Side-chain changes in a minibinder against TnpV

The starting design was a 78-residue minibinder, modelled with its first and fourth helices lying against the TnpV protein from Bacillota.

Target sequence: MKTIQYNQVGDFLFPDLKPEQPVFNSHYARLRYNYLKTNHPGHLLALKAKNELNNHLKEIDIQAKQRMEILMNQLLKNQPAPNKETHQMEWVQHMNNLKQQAEEMILNELIYN

Starting binder: SKEEVLRLARIVLARLLPDGSPPAERLFGFFQRLAAGESEEVLLKQFKAYVKEAKLELQDQLVRLHDDIAAAAREAAQ

Structure prediction before any mutation:
Amino acid sequence: MKTIQYNQVGDFLFPDLKPEQPVFNSHYARLRYNYLKTNHPGHLLALKAKNELNNHLKEIDIQAKQRMEILMNQLLKNQPAPNKETHQMEWVQHMNNLKQQAEEMILNELIYN
Amino acid sequence: SKEEVLRLARIVLARLLPDGSPPAERLFGFFQRLAAGESEEVLLKQFKAYVKEAKLELQDQLVRLHDDIAAAAREAAQ
């Protein structure tokens, strides 16, 4: 296990590590952070102490994007979209509706646990 | 456990202030009082006042740490 490095500043030593701030690359990362803060504050504190918070949030973003692709393919098989070239507005509404359904599944599977 | 919360708090605090310095020990004392169940509202007021009076850097991060520890201490008490 690597020890924390320190810098001398006057009569005191400062840790060499920079403070970790949360980085939100997506809406899912922000939701996950807020969920942990509210419902699992000890877990959040542990992630911060290990400098693993941003890695965790990044993994959540990756998993959510991968799951979205899978879910959209499955939903489109069961609920085919209208023709995009002739019914563009209906196509957009259909795709947005399926995306919302998939997002609800992602929230329950990856974010709120 | 309250002991684990304080251990983690010490680690995170050391990234914001020099470990063992007078300000770091003073702020850790607030975390110990949080873990002991003293009033979060009173402690937060006193914490913010000390952080401001001592002209510490990273004041927002220190206040966020206080809130995180308060929440973790509540969870550990359940």

On binder helix 1, L8, I11 and V12 covered a helical patch of the target formed by L45, A46, K48 and A49. Binder R15 hydrogen-bonded to target N51 and the backbone of K48 and A49, while binder L16 rested against target P19. On helix 4, R64 hydrogen-bonded to target Q21, D68 formed a salt bridge with target K48, and A71, A72 and E75 gathered around target P41.

All structures and outcomes here were computed, and none was measured. Each mutant was built on, and compared with, the best design up to that point, called the reference.

1. P22W, in binder helix 2, came out far behind in the prediction. The proline had made no consistent contact with the target, and the mutant could not be placed with confidence. Lost contacts did not explain this, though trading a small, rigid ring for a bulky indole may have disturbed the binder's own structure.

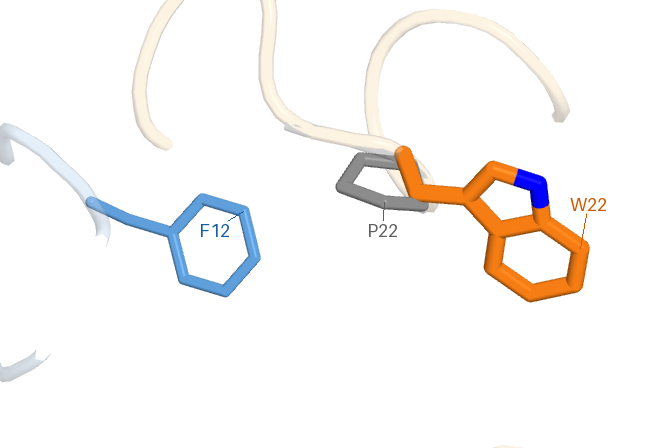
P22W overlaid on the earlier pose near target F12, with the old side chain in gray, the new one in orange and the target in blue. Dashes in these pictures mark polar contacts in a single prediction; the text goes by what most predictions agree on, which may be fewer bonds.

2. L58E, in a binder loop, and L65Q, in helix 4, together fell far behind the reference. The leucines had only grazed target P19 and L45, respectively, yet no reliable pose emerged without them. Polar replacements may have cost hydrophobic packing within the binder or at the interface, but neither mutation could be blamed individually.

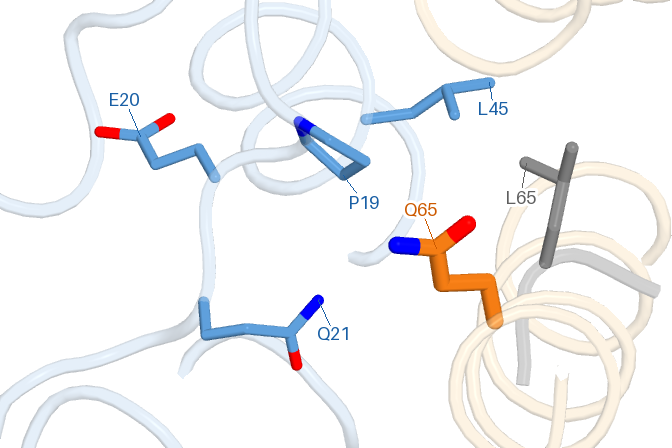
L65Q superimposed on the earlier pose, with target P19, E20, Q21 and L45.

3. A9G, in binder helix 1, came out ahead. Alanine had brushed target L45, and glycine did the same, so the contacts offered no explanation. Glycine usually makes a helix less stable, but here the prediction preferred the design without the methyl group. This mutant became the reference, and G9 was carried forward.

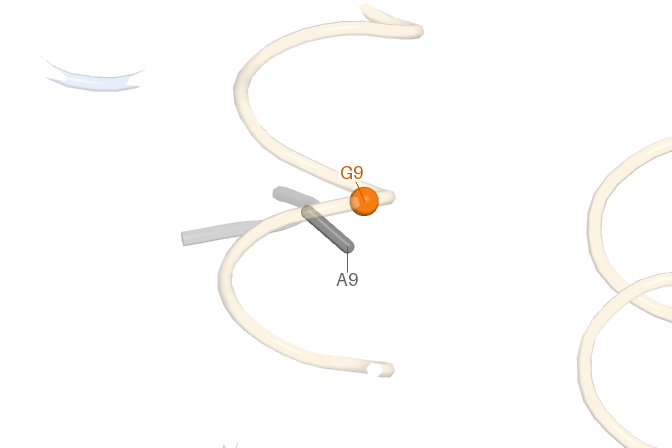
A9G, with no target residue near enough to be drawn.

4. Pairing I11V in helix 1 with L65P in helix 4 put the binder far behind. I11 had leaned on target A49 and L65 had lightly touched target L45, whereas the mutant's placement was uncertain. Valine has a shorter reach than isoleucine, and proline interrupts a helix's backbone hydrogen bonds, so either mutation could have contributed.

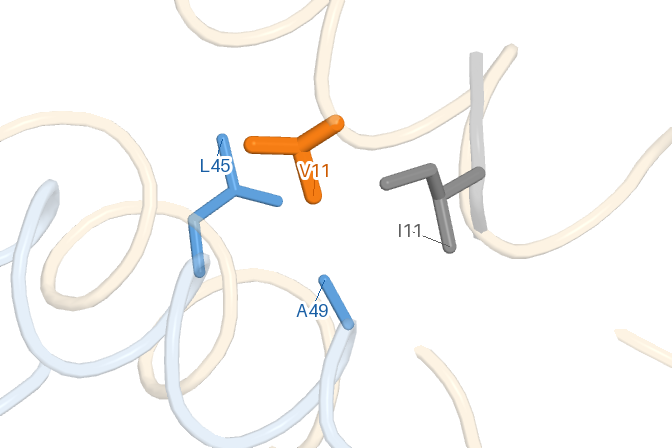
I11V laid over the earlier pose, beside target L45 and A49.

5. D68E, in binder helix 4, trailed the reference by a wide margin. The aspartate had formed a salt bridge with target K48, and the glutamate mutant had no dependable pose. Since the charge was unchanged and the side chain only one methylene longer, the site appeared sensitive to exactly where the carboxylate sat.

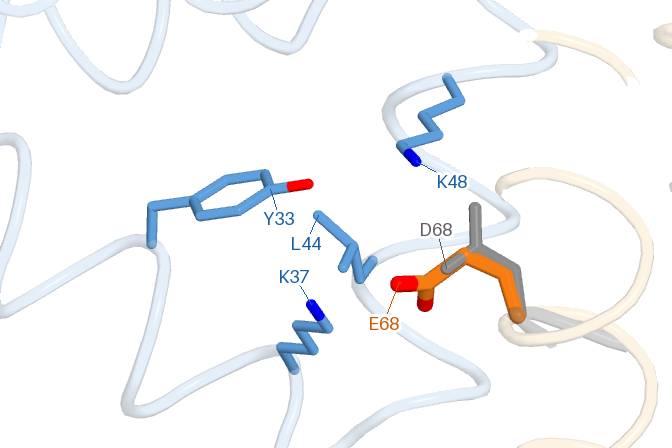
D68E set on the earlier pose, among target Y33, K37, L44 and K48.

6. With P18W, in the loop after binder helix 1, the design landed far behind. The proline had rested against F14 on a target strand, a common pairing of a proline ring with an aromatic one. The tryptophan mutant gave no convincing arrangement of the complex, perhaps because its broad, rigid side chain was hard to accommodate there.

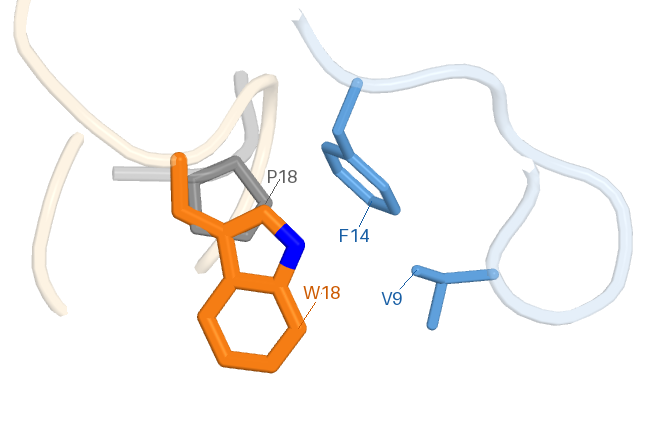
P18W overlaid on the earlier pose, with target V9 and F14.

7. E75L, near the end of binder helix 4, came out far behind. The glutamate had both lain against target P41 and hydrogen-bonded to the backbone of target G42. With leucine, the binder's position became uncertain. Leucine offers a nonpolar surface but no side-chain hydrogen bond, which suggested that the polar tip had helped anchor this end of the helix.

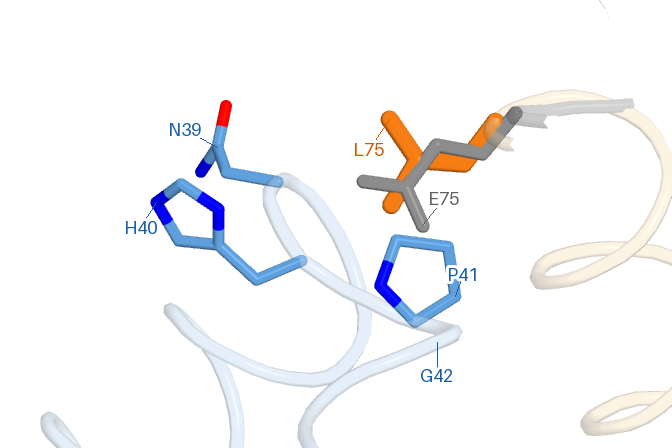
E75L placed on the earlier pose, next to target N39, H40, P41 and G42.

8. The prediction put A71L, also in binder helix 4, a long way behind. The alanine's methyl group had sat directly against target P41, and the mutant yielded no trustworthy pose. The helix probably approached the target too closely here to leave room for leucine.

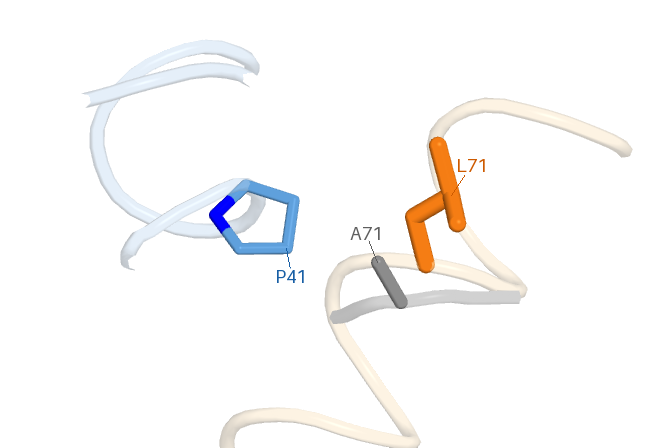
A71L beside target P41.

9. V5A and L8Y, made together in binder helix 1, finished far behind the reference. V5 had skimmed target L45, while L8 had covered target L45, A46 and A49. The mutant could not be positioned reliably. Shrinking one side chain while enlarging its neighbor may have upset the fit of this helix face, but their effects could not be separated.

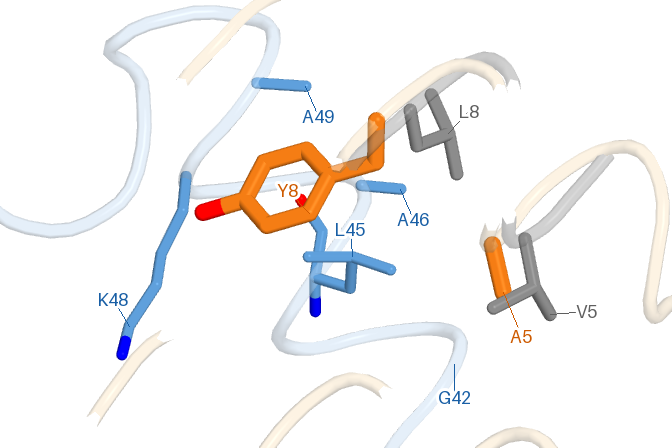
L8Y and V5A superimposed on the earlier pose, with target G42, L45, A46, K48 and A49.

10. L16F, at the end of binder helix 1, moved ahead in the prediction. Like the leucine, the phenylalanine lay against target P19. In addition, binder R15 now reached P19, and binder Q61 gained a hydrogen bond to target Q21. An aromatic face suits a proline ring, and it may have helped settle the surrounding residues against this target loop. The mutant became the reference, carrying G9 and F16.

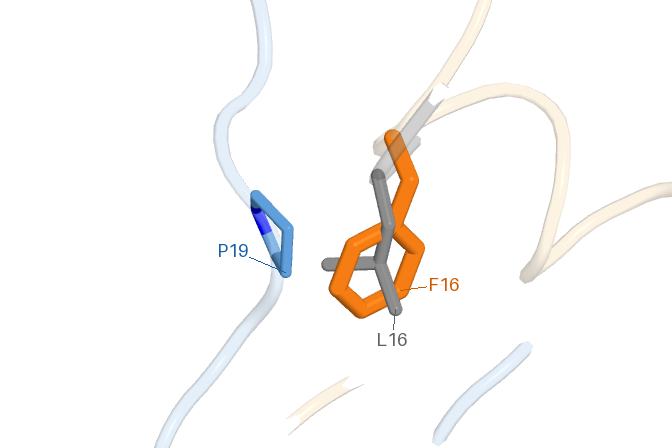
L16F beside target P19.

11. L8I left the binder far behind the new reference. The leucine in helix 1 had contacted target L45, A46 and A49, but its isomer gave no clear placement. With size and hydrophobicity nearly unchanged, shape was the likely cause. Isoleucine branches right beside the backbone, which may have crowded the spot where the binder and target helices met.

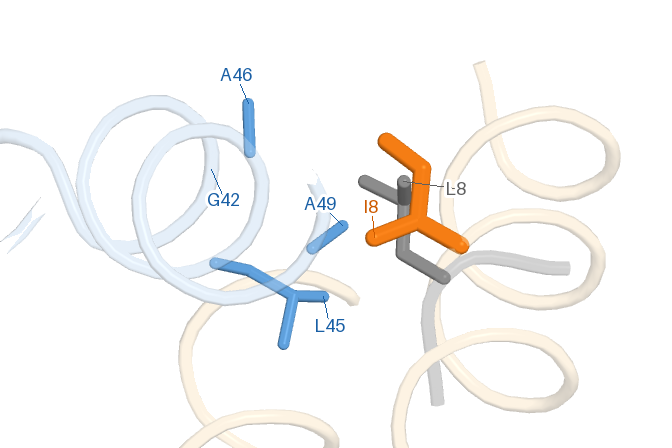
L8I with target G42, L45, A46 and A49.

12. The combination of L8N in binder helix 1 and R64E in helix 4 came out ahead. N8 stayed against target L45 and A49 but lost the leucine's contact with A46. At position 64, the arginine's hydrogen bond to target Q21 gave way to a glutamate that hydrogen-bonded to target Y33 and formed salt bridges with target K37 and K48. Replacing a positive charge with a negative one near those lysines was a plausible source of the gain, although neither mutation was tested alone. Both joined G9 and F16 in the reference.

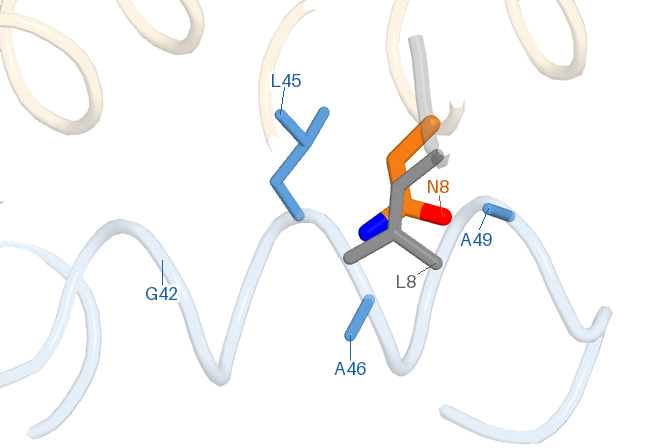
L8N with target G42, L45, A46 and A49.

13. D68Y, in binder helix 4, dropped far behind. It removed the aspartate that had paired with target K48, and the pose was no longer well defined. Tyrosine is both uncharged and much larger. Taken with D68E, this pointed to a preference for a short acidic side chain at this position.

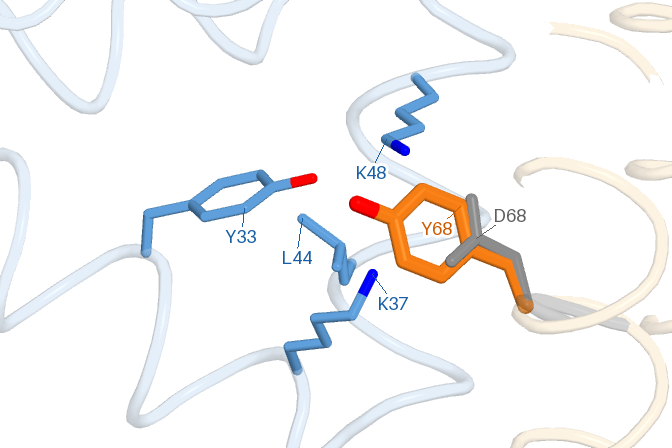
D68Y laid over the earlier pose, among target Y33, K37, L44 and K48.

14. P18R came out about level with the reference. The proline in this binder loop had contacted target F14, whereas the arginine lay against target Y6 in a shifted pose. A flexible side chain could apparently find an alternative arrangement where tryptophan, in an earlier reference, had not. With no clear gain, P18 was kept.

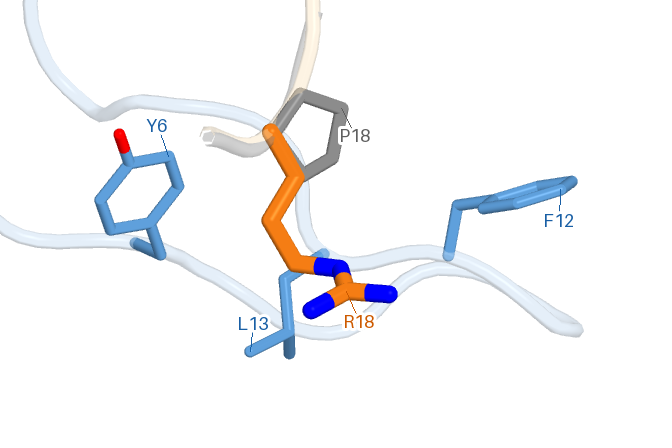
P18R with the earlier binder overlaid on the new pose, near target Y6, F12 and L13.

15. E64D, in binder helix 4, made little difference to the prediction. The aspartate kept the salt bridges with target K37 and K48 but lost the hydrogen bond to target Y33. Negative charge therefore seemed to matter more here than length or that hydrogen bond, in contrast to binder position 68, where the two acids had not been interchangeable. The reference retained E64.

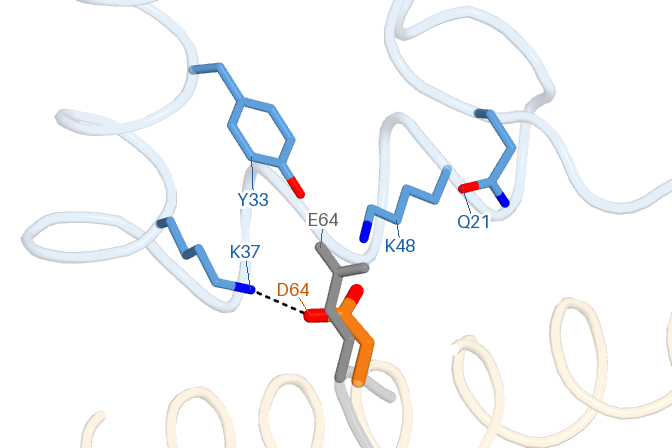
E64D with target Q21, Y33, K37 and K48.

16. N8Y, in binder helix 1, roughly tied with the reference. Tyrosine kept the asparagine's contacts with target L45 and A49 and extended to A46 and K50, but the wider coverage brought no predicted benefit, and N8 stayed. Since tyrosine could fit here, the setback in mutant 9 may have depended on V5A or on other differences in that earlier design.

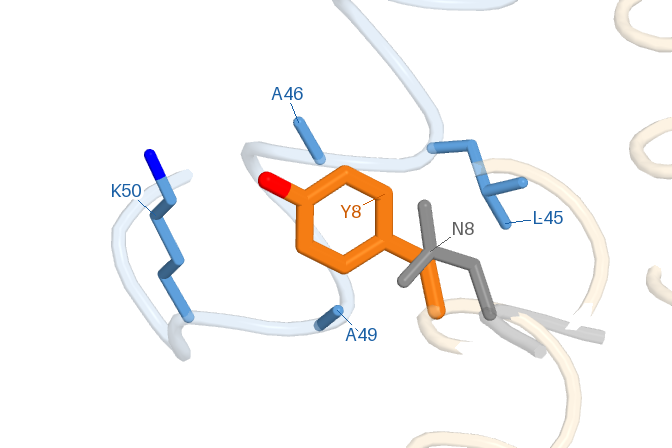
N8Y with target L45, A46, A49 and K50.

The best design overall was mutant 12, which carried L8N, A9G, L16F and R64E. It came out far ahead of the starting design, with a confidently predicted interface.

Final binder: SKEEVLRNGRIVLARFLPDGSPPAERLFGFFQRLAAGESEEVLLKQFKAYVKEAKLELQDQLVELHDDIAAAAREAAQ

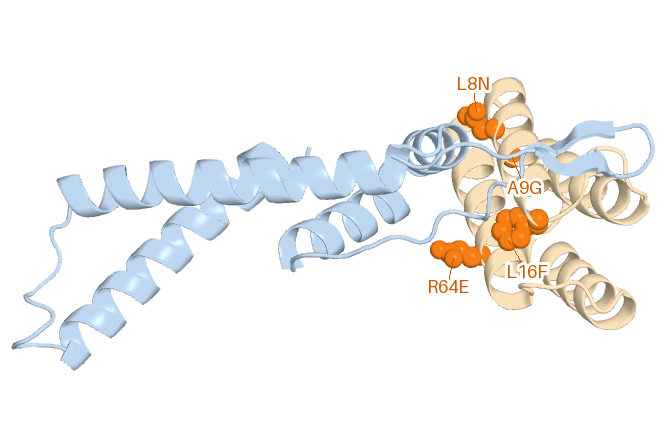
The final complex, with the target in pale blue, the binder in pale orange and the side chains that differ from the start as orange spheres.

Taken together, the predictions favored a binder whose helix 4 offered negative charge to target K37 and K48. Either glutamate or aspartate served at binder position 64, while position 68 did best with the short aspartate. Farther along, small side chains at 71 and 72 lay close against target P41, and a glutamate at 75 reached the backbone of target G42. Binder I69 added nonpolar contact with target L45, and binder Q61 hydrogen-bonded to target Q21, though positions 61, 69 and 72 were never varied.

On binder helix 1, the predictions favored an aromatic ring at 16 against target P19 and, for reasons the contacts did not reveal, glycine at 9. Binder I11 and V12 supplied nonpolar contact around target A49, and binder R15 hydrogen-bonded to the nearby target backbone, although none of these was tested alone. Position 8 accommodated leucine, asparagine or, in the final background, tyrosine.

The binder changes to avoid, by these predictions, were isoleucine at 8, tryptophan at 18 or 22, a longer or bulkier residue at 68, and leucine at 71 or 75. The pairs that put glutamine or proline at 65 also fared poorly, as did V5A with L8Y. Even mutations as conservative as D68E and L8I fell far behind, so the modelled interface appeared to depend on the length and branching of a side chain as well as its chemical class.